# A minibinder for the helical face of ATP synthase subunit delta

This site on ATP synthase subunit delta from Myxococcia poses a mixed chemical problem. Its helices present a cluster of arginines, a stretch of leucines and a rim of polar and charged side chains, all to be met by one 65-residue minibinder. Every structure and binding effect described here is a computed prediction, not a measurement, and may be mistaken.

Target sequence: MKSASVRVARRYARAVAQLCEAGNDGALVRATLDAVVAAMQGVPDALPYLANPTVPIADRRQVVTSVLDACNAQGTARNLVLLLLDKGRIAALPTVHREFNALLDLKTGRVEGSVAAAAALGEPALARLQALLGRMVGKQVLLTSSVDPDLIGGLVVRIGNTVYDASVANQLARLRQTLTAA

Starting binder: DLLLLIKAKIKKENKEEFEKVFDKMSEIAIKALINYAGSKEKIKVELEVKEDKKYYYLKLTIKKN

Structure prediction before any mutation:
Amino acid sequence: MKSASVRVARRYARAVAQLCEAGNDGALVRATLDAVVAAMQGVPDALPYLANPTVPIADRRQVVTSVLDACNAQGTARNLVLLLLDKGRIAALPTVHREFNALLDLKTGRVEGSVAAAAALGEPALARLQALLGRMVGKQVLLTSSVDPDLIGGLVVRIGNTVYDASVANQLARLRQTLTAA
Amino acid sequence: DLLLLIKAKIKKENKEEFEKVFDKMSEIAIKALINYAGSKEKIKVELEVKEDKKYYYLKLTIKKN
Repeated sequence: MKSASVRVARRYARAVAQLCEAGNDGALVRATLDAVVAAMQGVPDALPYLANPTVPIADRRQVVTSVLDACNAQGTARNLVLLLLDKGRIAALPTVHREFNALLDLKTGRVEGSVAAAAALGEPALARLQALLGRMVGKQVLLTSSVDPDLIGGLVVRIGNTVYDASVANQLARLRQTLTAA
Repeated sequence: DLLLLIKAKIKKENKEEFEKVFDKMSEIAIKALINYAGSKEKIKVELEVKEDKKYYYLKLTIKKN
């Protein structure tokens, strides 16, 4: 189809991608939509049935809910699929999925950083720190950790070689509070 | 019960600006619908487009029902 139908699908994909930035759940949403689309396309008549306005919406919604439950679909992914059904656009789901994956591939970037602590960080703490920093900078953060016995408590975190703005400093202060309050 | 109201008035010769504003309003509407999906608290989202000889008029309204 021409640019008009892709343009509609891109609006949904952009909205979901923006929600995934806030929630840091793009990989989960991608995996869930992979499964849902595969399930619906694996049954040749599923999408035509779900897109058919002569089929009562309650019946179509029951089928969609069953697929979503079978895929353990929750949150944003579940809500997207149900919204597309309710708006009469479920047939666009494969296109929305493809456009969403393309947006994630473009936004997938890596920024390296380092963290120094007075004592070694365990893998769970490092993973949590990487996730929080990733949400803060909007990219995948890969940290190498080191021990600096001269530190008097706390963490020293550096991300990339570039100067960050004041909003980055504020996010680091909140992160430090979260880690030290535990 | 009003959560968001955005209005725009765009000259018809500025079709690119109309499309950009319409796209942005649509994305805001979709995000709200996804965030409130399954909630007991329902929202109403309206994106209206009107025109006369000179202008497009766009209005996005989001409110609680």

The binder lays its first helix across the site. Its Glu19, Asp23 and Glu27 face the target's Arg7, Arg11 and Arg14, while its Ile30, Lys31, Leu33 and Ile34 cover the surface around the target's Ala15, Leu19 and Leu83. Each design is made from the incumbent, the best design so far.

## The helix and its adjoining loop

Design 1 puts tyrosine in place of both Phe22 and Lys31, tryptophan in place of Leu33 and histidine in place of Ile34, and it ranks far worse than the start. All four original residues touch the target, Ile34 lying against its Leu19, Thr76 and Leu83. The variant cannot be placed reliably, so crowding by the new rings is only a guess.

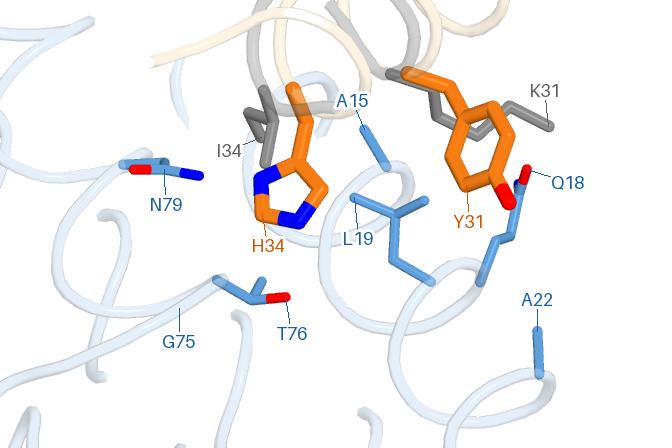
Histidine for Ile34 and tyrosine for Lys31, overlaid on the earlier pose, with old side chains gray, new ones orange and target residues, including Gln18, Leu19 and Thr76, blue. Dashes in these pictures mark polar contacts in a single prediction; some don't hold up in repeat predictions, and the text doesn't count them.

Design 2, with tyrosine in place of Ala37, is predicted to improve binding. In the loop after the helix, alanine reaches only the target's Asn79. Tyrosine also lies against target Leu82, Leu83 and Asp86, and hydrogen bonds to Arg61 and Asp86. Its ring probably covers the leucines while delivering a hydroxyl to the charged rim. Nearby, binder Ile34 trades target Leu83 for Leu80. Tyr37 is carried forward.

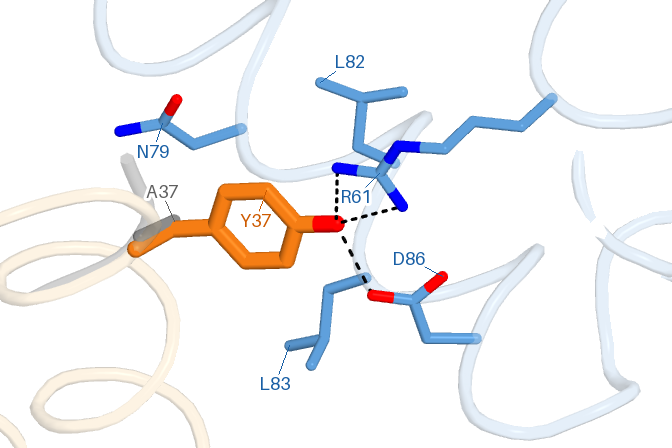
Tyrosine in place of Ala37, among target Arg61, Asn79, Leu82, Leu83 and Asp86.

## The interface margins, scaffold and loop

Design 3 has lysine in place of Ile6, tyrosine in place of Phe18, arginine in place of Asn35 and glutamate in place of Lys63. It is a better predicted binder and becomes the incumbent. Only helix position 35 meets the target: asparagine grazes the target's Leu19, whereas the longer arginine rests against it. That may explain the gain, although the other mutations could act through the binder's fold, and none is tested alone.

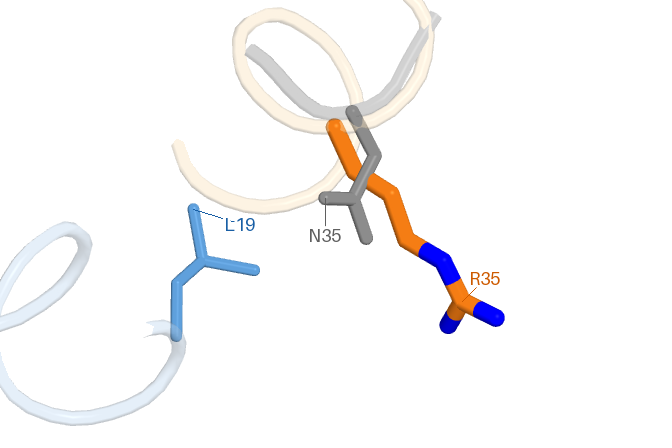
Arginine in place of Asn35, beside target Leu19.

With alanine in place of Ser26 and phenylalanine in place of Leu33, the modelled interface of design 4 deteriorates sharply. Along the helix, position 26 still just brushes target Arg11 and position 33 still meets target Leu83, so the contacts do not explain the loss. Neither mutation is kept.

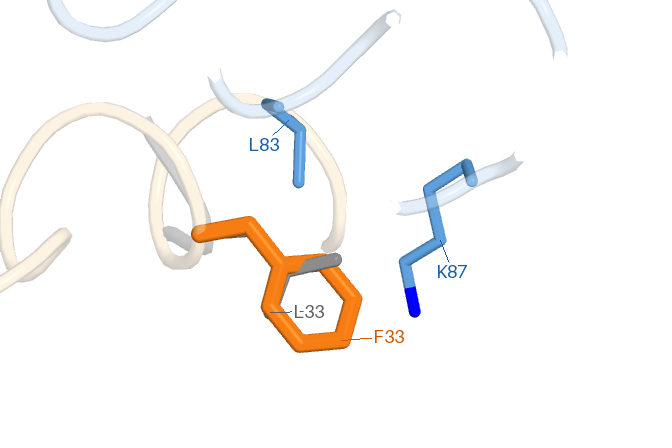
Phenylalanine in place of Leu33, near target Leu83 and Lys87.

Isoleucine in place of Tyr37, in design 5, is predicted to be severely damaging. It retains contact with target Asn79, Leu82 and Leu83, and binder Ile34 regains Leu83, but the hydrogen bonds to target Arg61 and Asp86 vanish. Covering the leucines is apparently only part of what tyrosine offers.

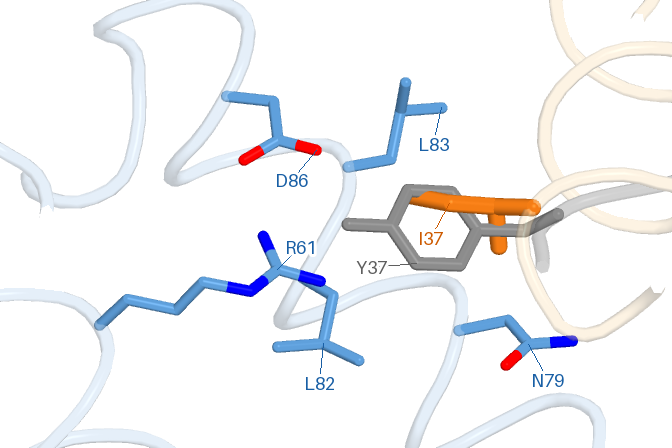
Isoleucine in place of Tyr37, with target Arg61, Asn79, Leu82, Leu83 and Asp86.

Design 6 carries arginine in place of Ala29 and glycine in place of Lys42, and it ranks better. The contacts offer no clear reason. Neither original residue engages the target, Gly42 remains out of contact in a loop, and Arg29 brings a positive charge on the helix close to the target's Lys87. Elsewhere, binder Asp23 switches a salt bridge from target Arg7 to Arg14, and binder Glu27 leans on target Ala15 instead of Arg11. The benefit may be indirect, and both mutations join the incumbent.

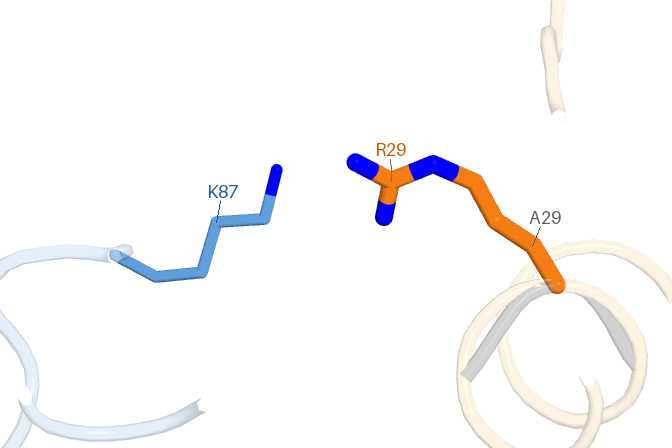
Arginine in place of Ala29, near target Lys87.

Design 7 puts isoleucine in place of Tyr37 on this new incumbent and is a far poorer predicted binder. The hydrogen bonds to target Arg61 and Asp86 disappear again. Binder Asp23 also loses its salt bridge to target Arg14, and binder Arg35 leaves target Leu19, suggesting that the loop residue influences how the helix sits.

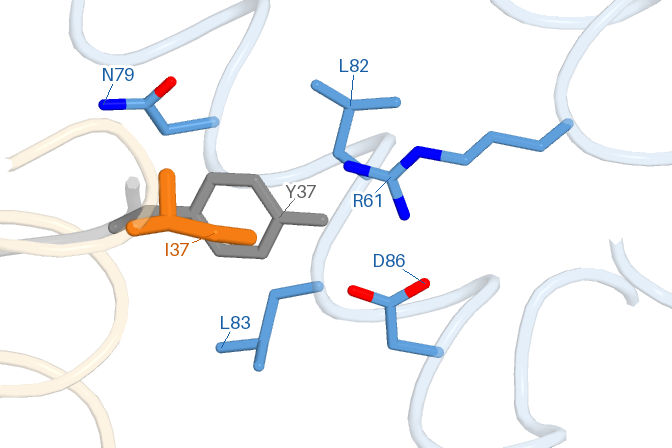
Isoleucine in place of Tyr37, shown with target Arg61, Leu82, Leu83 and Asp86.

## The arginine cluster and the rim at Asp86

Design 8 combines alanine in place of Asp23, glutamine in place of Glu27, arginine in place of Lys31 and asparagine in place of Leu33. It ranks far worse, and no dependable binding arrangement emerges. The mutations remove the acids that pair with target Arg11 and Arg14 and make the position facing target Leu83 polar. Either change could hurt, as could the arginine, but their effects cannot be separated.

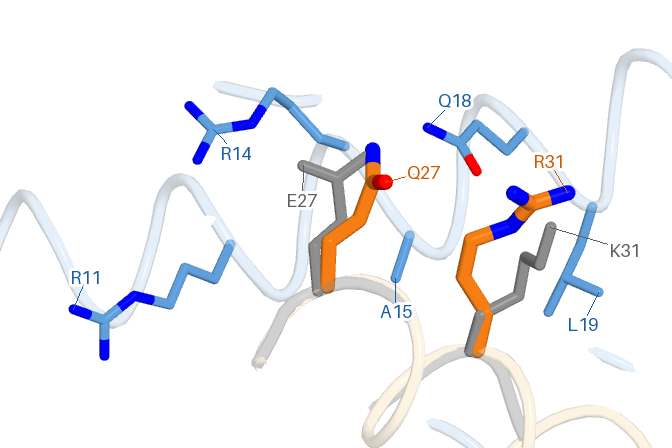
Glutamine for Glu27 and arginine for Lys31, overlaid on the earlier pose beside target Arg14, Ala15, Gln18 and Leu19.

In design 9, histidine in place of Phe22, aspartate in place of Glu27, valine in place of Arg35 and phenylalanine in place of Tyr37 are together predicted to impair binding greatly. The shorter Asp27 keeps the salt bridge to target Arg14 but loses the hydrogen bond to Gln18. Phe37 preserves the ring contacts but has no hydroxyl for target Arg61 and Asp86. His22 only skims target Arg11, while Val35 still meets target Leu19. Several modest losses may be adding up.

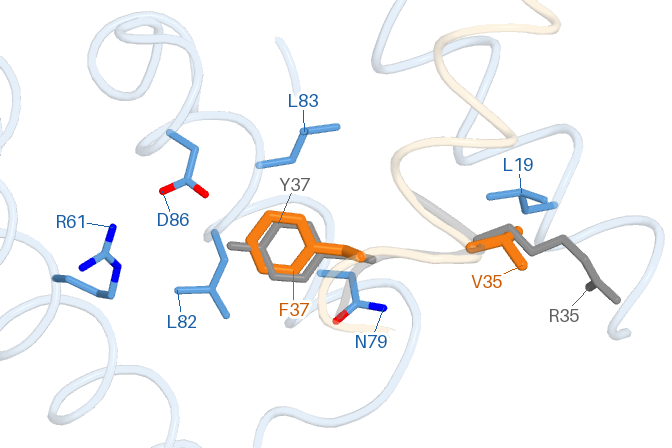
Phenylalanine for Tyr37 and valine for Arg35, with target Leu19, Arg61, Leu83 and Asp86.

Design 10 has valine in place of both Ile34 and Tyr37, and the modelled interface deteriorates badly. Val34 keeps the backbone hydrogen bond with target Asn79 but no longer reaches Leu80, and Val37 touches Asn79 alone. The smaller side chains probably leave too much of the target's leucine surface uncovered.

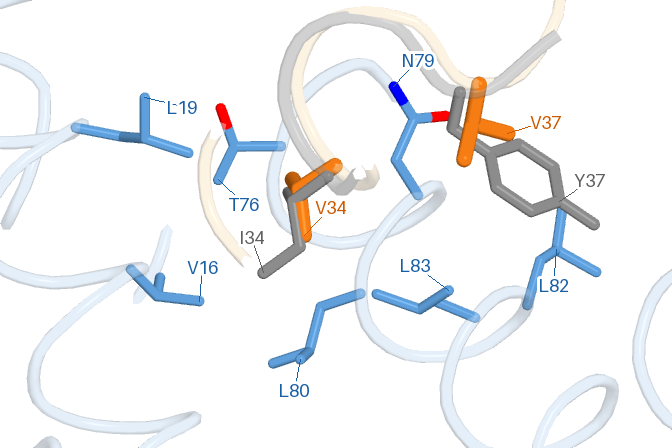
Valine in place of Ile34 and Tyr37, among target Leu19, Thr76, Asn79, Leu80, Leu82 and Leu83.

Design 11 brings glutamine in place of Asp23, arginine in place of Glu27, valine in place of Ile30 and glutamate in place of Tyr37. It is a much poorer predicted binder, and its position on the target is uncertain. In the incumbent's arrangement, Arg27 would face target Arg14 and Glu37 would approach target Asp86, so repulsion at both ends is plausible.

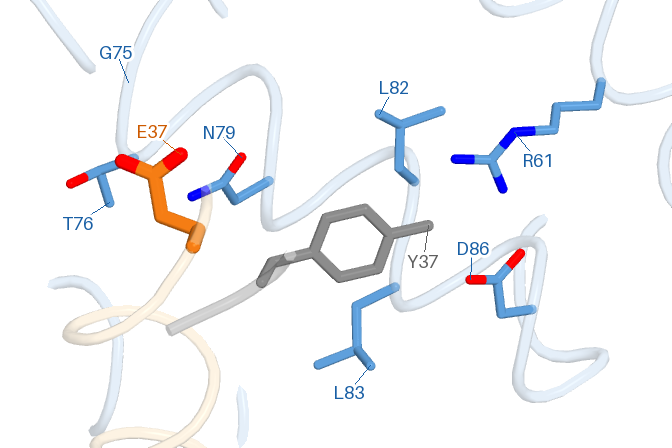
Glutamate in place of Tyr37, overlaid on the earlier pose near target Arg61, Asn79 and Asp86.

Arginine in place of Glu27, the sole mutation in design 12, is predicted to be highly damaging. Glutamate forms a salt bridge with target Arg14, hydrogen bonds to Gln18 and touches Ala15. Arginine gives these up and lies against Arg14, positive charge beside positive charge. This mutation suffices for a large loss, probably because it turns attraction into repulsion.

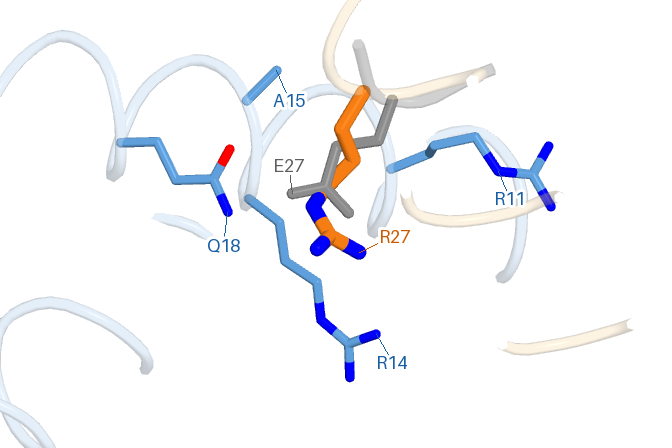
Arginine in place of Glu27, facing target Arg11, Arg14, Ala15 and Gln18.

Design 13, with lysine in place of Tyr37, ranks worse. The lysine chain runs along target Asn79, Leu82 and Leu83 and forms a salt bridge with Asp86, but the hydrogen bond to Arg61 is gone. The charge pair may soften the loss relative to isoleucine without replacing the ring and hydroxyl.

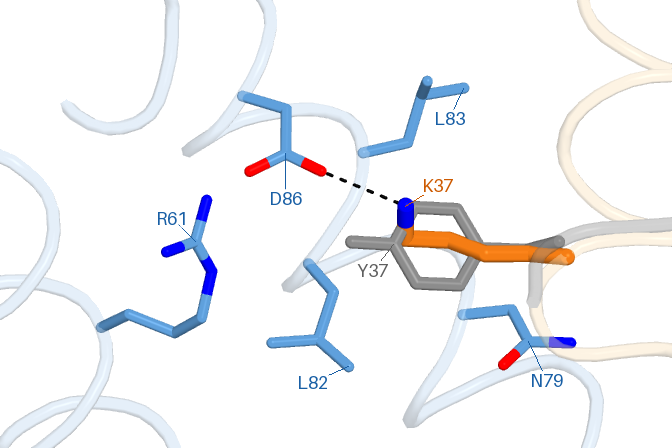
Lysine in place of Tyr37, with target Arg61, Asn79, Leu82, Leu83 and Asp86.

Design 14 sets histidine in place of Asp23, lysine in place of Glu27, tyrosine in place of Ile30 and glutamine in place of Lys31. It is predicted to impair binding severely and yields no trustworthy model of the complex. Besides losing acids opposite the arginines, it puts a large ring where Ile30 fits against target Arg11, Tyr12 and Ala15. Both charge and bulk may contribute.

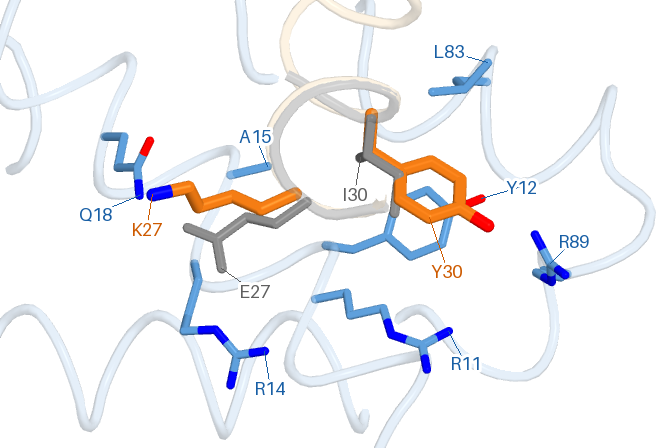
Tyrosine for Ile30 and lysine for Glu27, overlaid on the earlier pose by target Arg11, Tyr12, Arg14 and Ala15.

Histidine in place of Phe22 and aspartate in place of Ser26 are predicted to be tolerated in design 15, which ranks about level with the incumbent. His22 loses contact with target Arg11, while Asp26 gains a salt bridge to it. Binder Asp23 pairs with target Arg7 again, and both it and Glu27 lose their salt bridges to target Arg14. The gains and losses may cancel, and the incumbent stays.

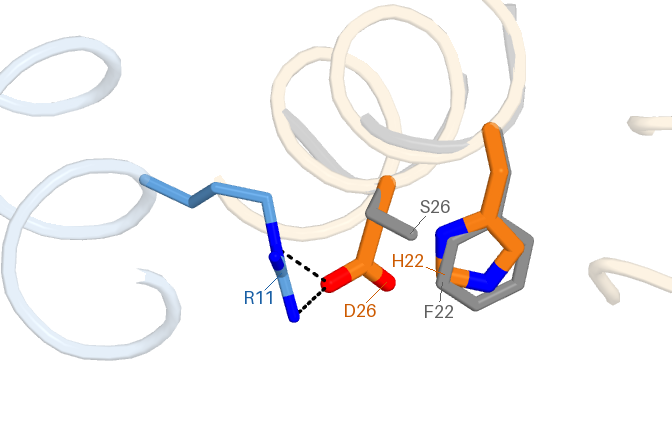
Aspartate for Ser26 and histidine for Phe22, beside target Arg11.

## The central patch and the loop

Design 16 has isoleucine in place of Leu3 and arginine in place of Lys31, and it ranks far worse. Position 3, on a strand, has no lasting target contact either way. On the helix, Arg31 still touches target Gln18 and Leu19 but loses lysine's contact with Ala15 and hydrogen bond to Gln18. Binder Asp23, Ser26 and Glu27 lose contacts too. The broader arginine may unseat the helix, though an effect of Ile3 on the fold cannot be excluded.

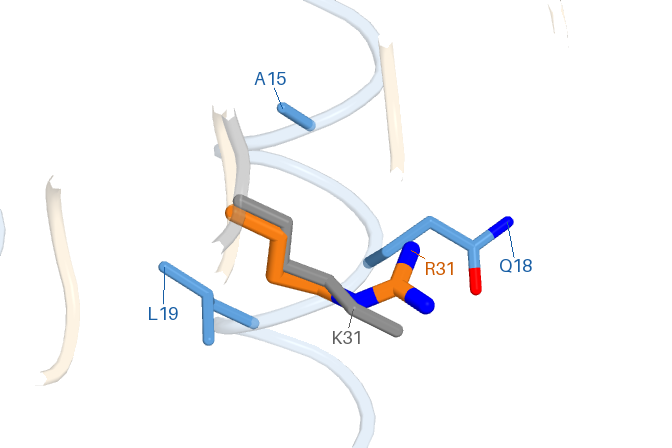
Arginine in place of Lys31, with target Ala15, Gln18 and Leu19.

Histidine in place of Tyr37 makes design 17 a poorer predicted binder. The smaller ring touches target Asn79 and Leu82 but misses Leu83, Arg61 and Asp86, which probably accounts for the loss. The contacts do not explain why it costs less than isoleucine.

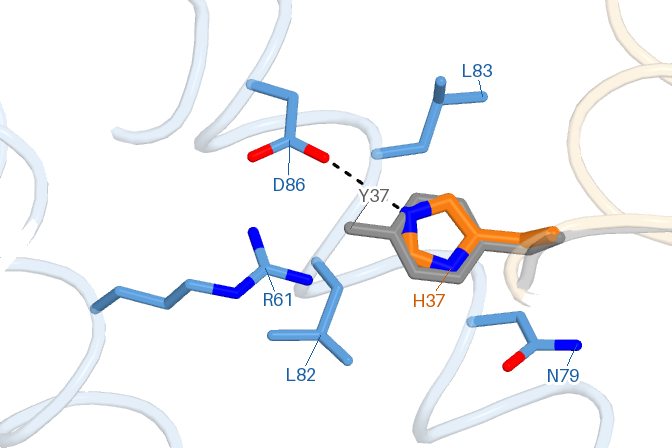
Histidine in place of Tyr37, among target Arg61, Asn79, Leu82, Leu83 and Asp86.

## The whole interface

Design 6 is the best overall, ranking far better than the start, with a confidently modelled interface. It carries Lys6, Tyr18, Arg29, Arg35, Tyr37, Gly42 and Glu63.

Final binder: DLLLLKKAKIKKENKEEYEKVFDKMSEIRIKALIRYYGSKEGIKVELEVKEDKKYYYLKLTIEKN

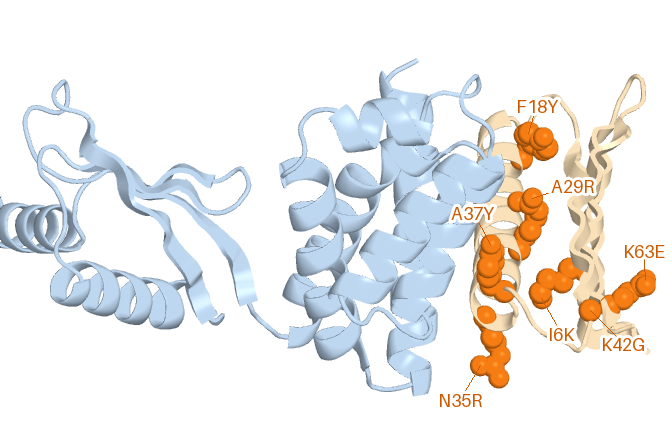
The final complex, with the target pale blue, the binder pale orange and side chains that differ from the start as orange spheres.

The predictions favor a helix that is acidic opposite the target's arginines and nonpolar opposite its leucines. Binder Asp23 and Glu27 supply the charge, though the exact pairings can shift. Binder Ile30, Leu33 and Ile34 supply aliphatic contact, Lys31 reaches across target Ala15 to hydrogen bond with Gln18, and Arg35 rests on target Leu19. The clearest preference is for tyrosine at binder position 37, where it covers target Leu82 and Leu83 and hydrogen bonds to Arg61 and Asp86.

Single mutations argue against arginine at binder position 27 and against isoleucine, lysine or histidine at 37. With less certainty, because the mutations come in groups, the predictions also disfavor neutralizing the acids, placing rings at 30, 33 or 34, shortening Ile34 and replacing Lys31.